# Redesigning a minibinder for a Panacea domain protein

The target is the antitoxin SocA-like Panacea domain-containing protein from Thermotoga petrophila.

Target sequence: MRKTYEVIRAILRKTGPILKTKLLKLLFLVDYYAIKKIGKQITDLDYKKYFYGPYDKNFELVLNKMYVEGLIHTEEHIIEPGPFETGKINLSNEEKEILDEVLQKYGEMTLNEVLEEIYKLDEIKKYSLHSRIGSEKFEKNRNRPLVM

Starting binder: QLSRVLKFTDEDKEILRKIPREIVAEAKASGGKDIQKLLEKAKDLQKKEMDKLVKKYRASGKGSNDIVEEAAMQLGHEMEPELVDQLDAVAAQ

The two are predicted to dock like this:
């Protein structure tokens, strides 16, 4: 989804060069708080609970596509804005506010500090290893009272 | 001539890659029993060997501490989905 690109673009504009795995953990946190605040993810990433925290193996495909489009530059470990990364960030004000809060809270943390914070989240503790984060338990919650 | 790219040797990667192979072998031997216990065992073994790897490469001076940590975490994320797929296949038989 192009919104995944927009969140990555917005993060990189704020952080500059960032470790690849830290970028993914920040994306997870953006989507985590989006579920809590507006009932849905901003990105279309599909996170599972792995040994090193939330991960989606399709993340590499997203980065490869963005690299080919010139939206990012990478030398394997570090991701940074690419030569063609210009123009407006196409996120709503609400989505931008969620992103800004996540970056304010976690953006300056080290990779290990971010991972430690993720594992403190109650919703993450309850998932079995290798289950989808946002599985049936999150899906049941999406049918809850915002509609009622 | 330090690079912003760190590559672990094939020998170091093999130490870590033996873990999922051994865990899958245990799962096959048990007929797919106690998969979650085997996953926790794999997690513990991988953590121990990955901590050693990180310590080794930090001491070598071949990359910054952040790059060593990132490279280690990437390796873990590459290995783990394959382990899960293999254990799912054992459980299905």

All structures and binding outcomes here are computer predictions, not measurements.

## Step 1: V to T at position 5, Q to E at 74, H to Y at 77

These changes tighten the binder's predicted hold and become the reference. The binder's Y77 keeps histidine's hydrogen bond to target K25, adds bonds to the target backbone at Y52 and P54, and packs more widely. E74 gains target K20, while T5 contributes little contact. Tyrosine plausibly fills its site better, though no change is tested alone.

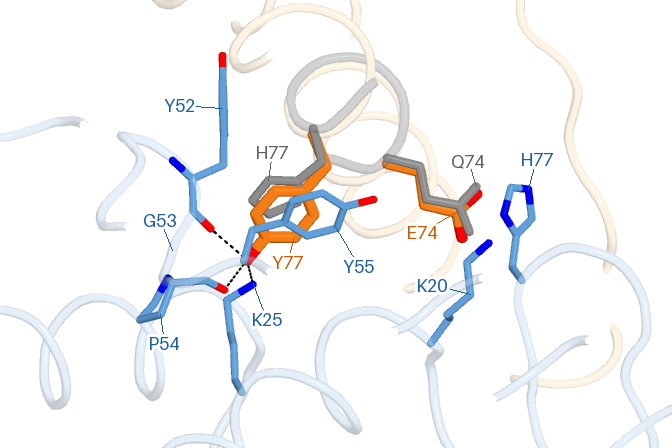
H to Y at 77 and Q to E at 74 (old gray, new orange), with target K20, K25, Y52, P54 and H77 in blue. Dashes in these pictures mark polar contacts in a single prediction; only those that persist from model to model count as bonds in the text.

## Step 2: K to E at position 28, P to D at 81

This pair neither helps nor hurts modelled binding, so the reference stays. D81 hydrogen-bonds to target Y50 and trades contact with Y55 for K57, without evident benefit. Binder position 28 makes no lasting contact.

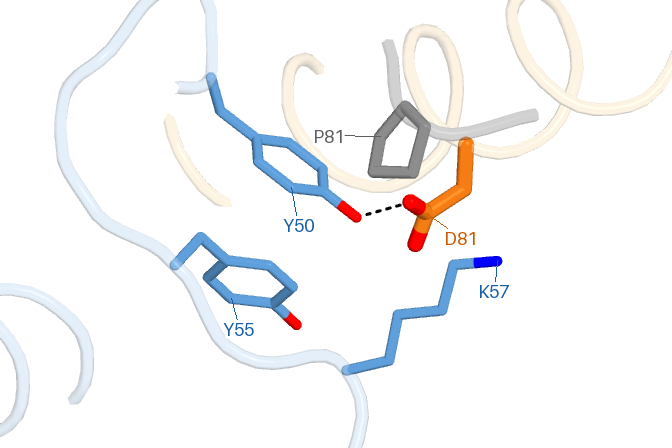
P to D at 81, with target Y50, Y55 and K57.

## Step 3: L to V at position 6, K to G at 7

The predicted effect is unfavorable, and both changes are dropped. V6 preserves the backbone hydrogen bond to target H77, but G7 loses lysine's contact with target E76. Glycine may also make this loop too flexible.

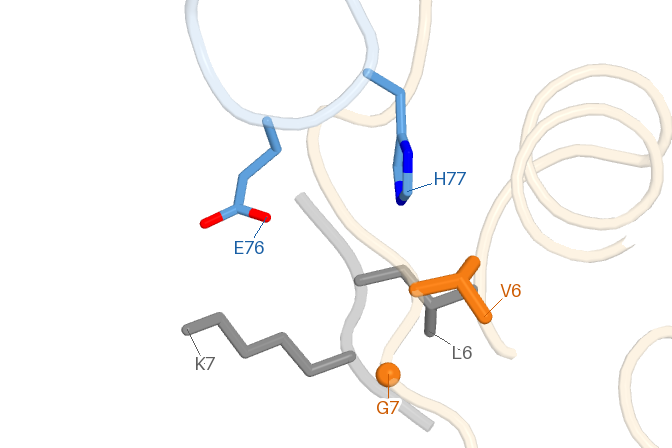
L to V at 6 and K to G at 7, with target E76 and H77.

## Step 4: L to M at position 39, E to G at 70

This variant is expected to bind worse than the reference. M39 still touches target H130. In helix 3, however, glycine removes E70's hydrogen bonds to the target's T21 side chain and K20 and T21 backbone, the likelier cause.

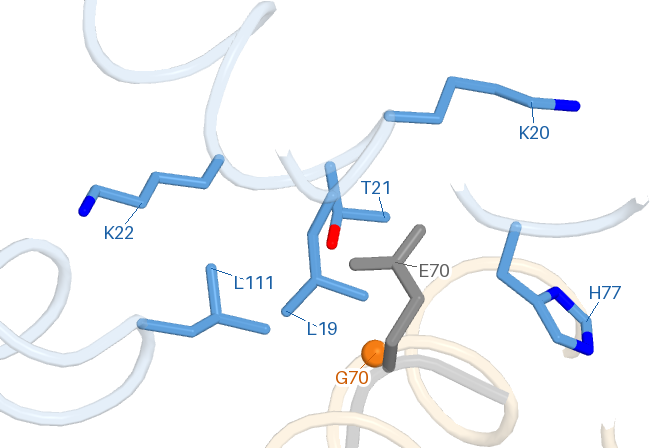
E to G at 70, with target L19, K20, T21 and H77.

## Step 5: L to I at position 6, E to M at 70

The predicted hold becomes far looser. The binder cannot be placed reliably, so its new contacts are unknown. Methionine presumably cannot replace the hydrogen bonds of glutamate's carboxylate.

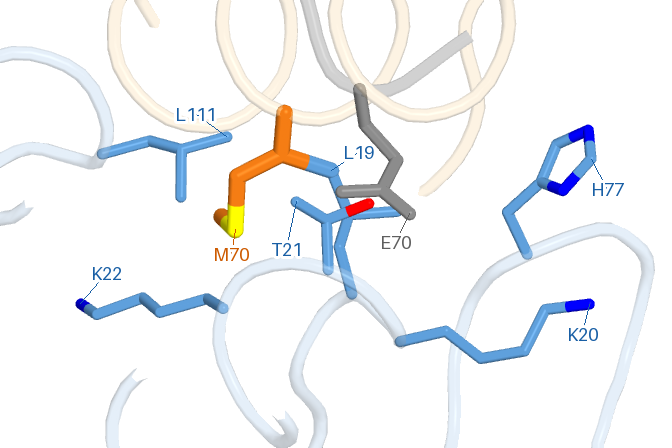
E to M at 70, with target L19, K20, T21 and H77.

## Step 6: Q to N at position 1, I to T at 35, P to D at 81

Together these neither help nor hurt computed binding, and none is kept. D81 again bonds to target Y50 and loses Y55. Binder positions 1 and 35 form no stable contacts.

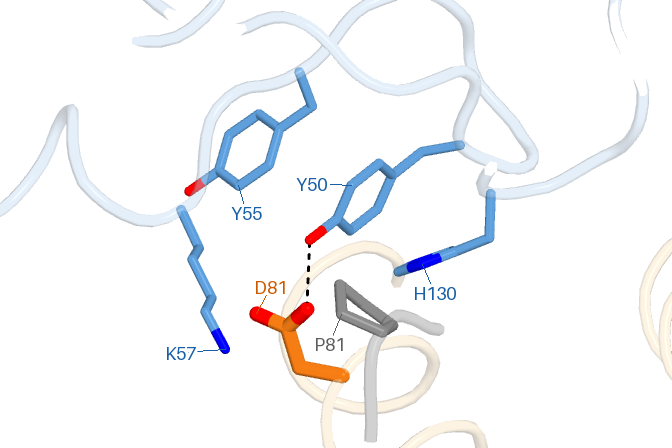
P to D at 81, with target Y50, Y55, K57 and H130.

## Step 7: E to Y at position 74, D to W at 85

The modelled effect is strongly unfavorable, and the binder docks differently. E74's hydrogen bond to target H77 and D85's salt bridge to target K57 both disappear. Bulky aromatics seem poor substitutes for this acidic pair.

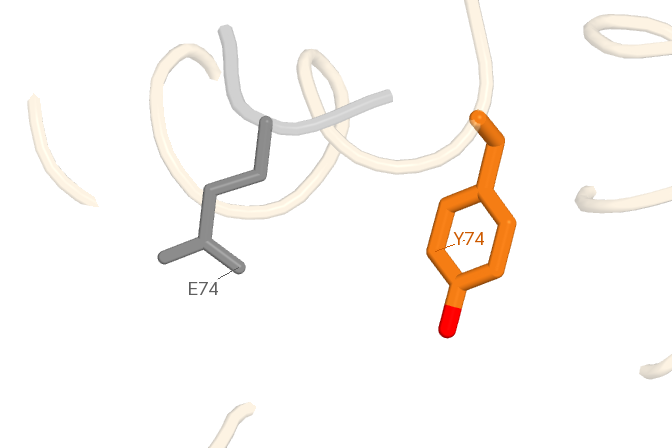
E to Y at 74, with the old binder overlaid on the new pose and no target residue near enough to draw.

## Step 8: L to M at position 6, Y to R at 77, V to T at 84

After these changes, predicted binding falls below the reference. M6 keeps its backbone bond and T84 gains a hydrogen bond to target H130. R77 bonds to target T21 but loses tyrosine's bonds and much of its packing. Its positive charge may also sit badly near target K25.

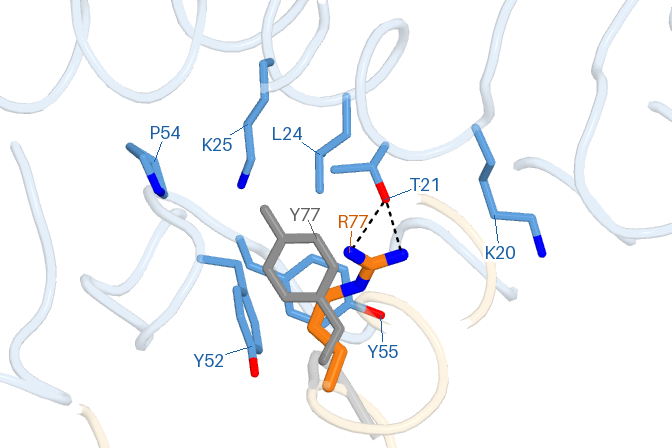
Y to R at 77, with target T21, K25, Y52 and Y55.

## Step 9: T to F at position 5, K to A at 7, G to M at 76

The computed hold loosens. F5 settles against target P17, I18, L19 and I78, A7 still meets target E76, and M76 reaches target Y52. But the binder shifts and L6 loses its backbone bond to target H77, perhaps outweighing the added packing.

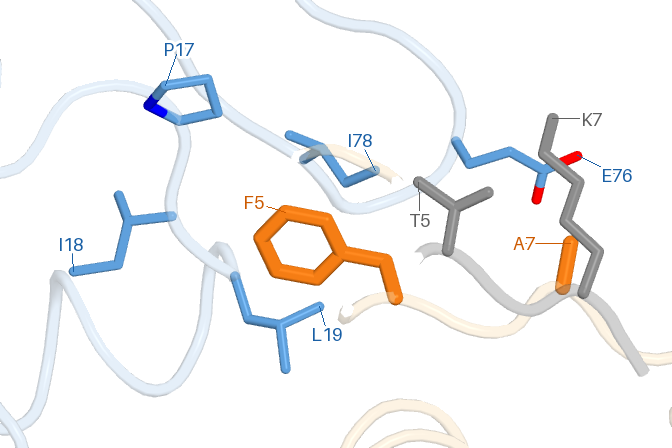
T to F at 5 and K to A at 7, the old binder overlaid on the new pose, with target P17, I18, L19, E76 and I78.

## Step 10: I to V at position 67, V to F at 84

This pair badly hurts predicted binding. V67 retains target H77, while F84 extends from target H130 onto Y50 and F51. The binder's L39 loses H130, hinting at crowding, but the contacts do not explain so large a drop.

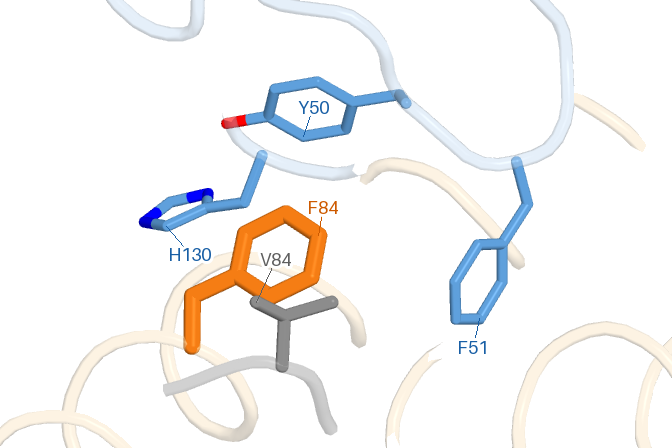
V to F at 84, with target Y50, F51 and H130.

## Step 11: L to N at position 6, E to R at 70

The computed effect is very unfavorable. N6 loses the backbone bond to target H77, and R70 abandons target K20 and T21, only grazing E76 and I78. Arginine donates hydrogen bonds where the target appears to need an acceptor.

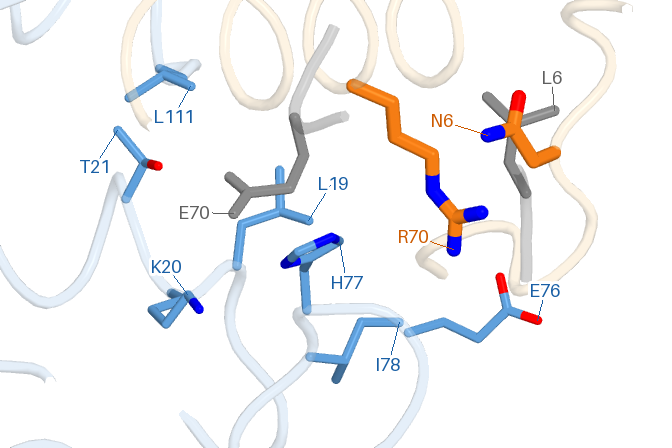
E to R at 70 and L to N at 6, with target K20, T21, E76, H77 and I78.

## Step 12: I to T at position 35, P to N at 81

This design is expected to bind better than the reference and replaces it. N81 hydrogen-bonds to target Y50. T35 makes no lasting contact, but nearby L39 and E40 now reach target L129. Aspartate at 81 makes a similar bond without a gain, so the contacts leave the improvement unexplained.

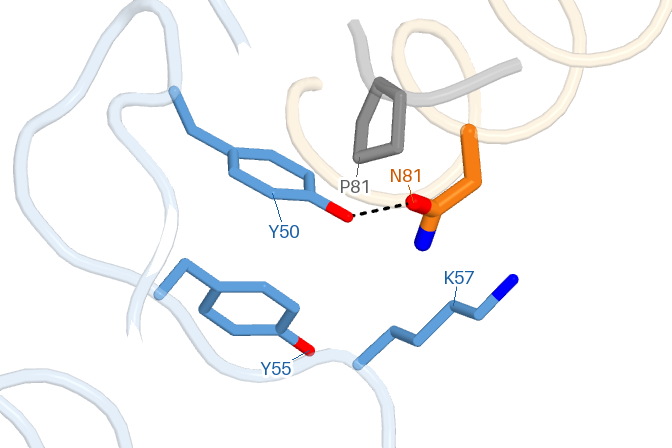
P to N at 81, with target Y50, Y55 and K57.

## Step 13: E to W at position 40, M to I at 50

The predicted hold is neither tighter nor looser, so the reference stands. Like the residues they replace, W40 rests on target L129 and I50 only brushes target Y52.

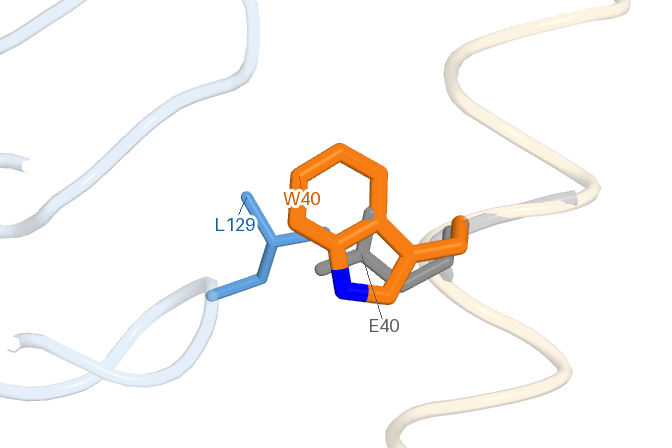
E to W at 40, with target L129.

## Step 14: L to I at position 39, G to Y at 63

These changes help modelled binding and join the reference. In helix 2, I39 keeps target F51 and L129 and adds H130, suggesting that its branched shape fits well. Y63 has no persistent target contact, though it could act through its loop.

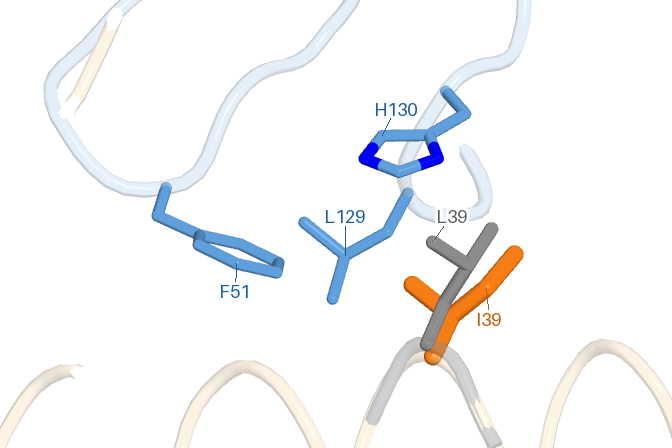
L to I at 39, with target F51, L129 and H130.

## Step 15: M to R at position 73, E to Q at 74

The predicted effect is unfavorable. R73 loses methionine's contact with target K25, Q74 trades target K20 and H77 for T21, and the binder's E70 also loses K20. A more positive helix may suit these target lysines poorly.

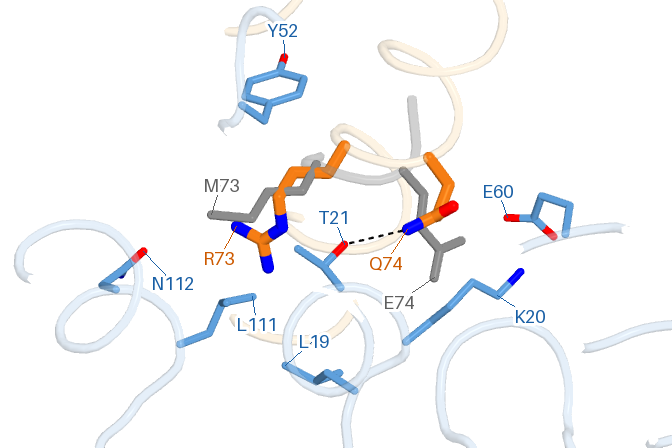
M to R at 73 and E to Q at 74, with target K20, T21, Y52 and L111.

## Step 16: T to H at position 5, L to T at 6, N to K at 81

Binding is expected to be far worse than the reference's. H5 keeps target E76, but T6 loses the backbone bond to target H77 and K81 loses target Y50. K81 may also repel target K57, whose salt bridge with binder D85 disappears.

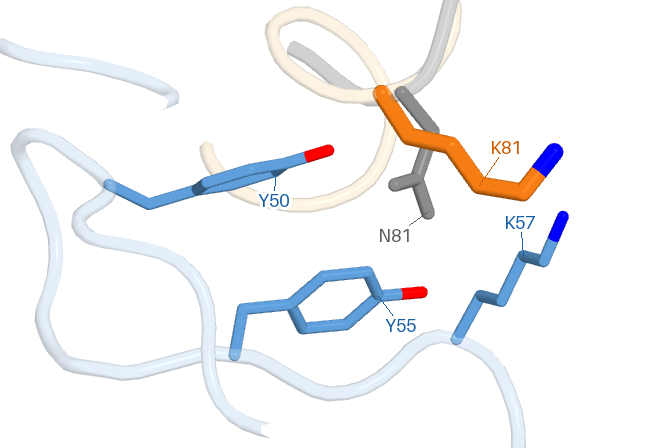
N to K at 81, with target Y50, Y55 and K57.

## The final design

The best design comes from step 14, also carries the changes from steps 1 and 12, and is predicted to bind far better than the start.

Final binder: QLSRTLKFTDEDKEILRKIPREIVAEAKASGGKDTQKLIEKAKDLQKKEMDKLVKKYRASGKYSNDIVEEAAMELGYEMENELVDQLDAVAAQ

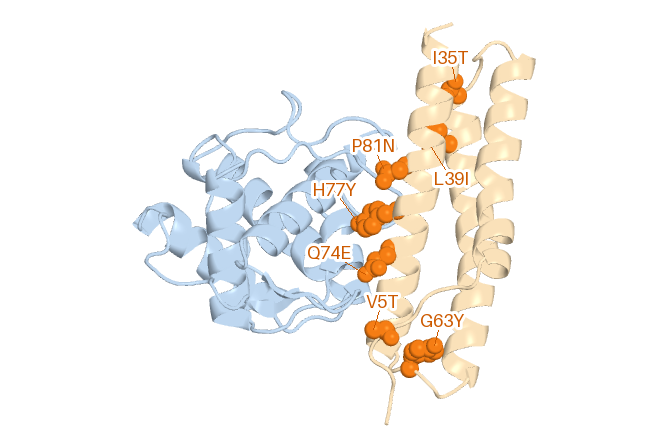
The final complex, target pale blue and binder pale orange, with changed side chains as orange spheres.

## What this target wants

The predictions favor an interface built on helix 3. Glutamates at 70 and 74 engage target K20, T21 and H77, while M73 and Y77 supply hydrophobic and aromatic packing around target K25 and Y52. Further along, E80 bonds to target F51 and H130, a neutral amide at 81 to target Y50, and acidic D85 to target K57. Alongside the helix, aliphatic I39 meets target F51, L129 and H130, and L6 makes a backbone bond to target H77.

Because the changes come in groups, individual blame is inferred. Still, the predictions argue against replacing E70, adding positive charge at 73, 77 or 81, placing large aromatics at 74, 84 or 85, and disturbing the loop around L6.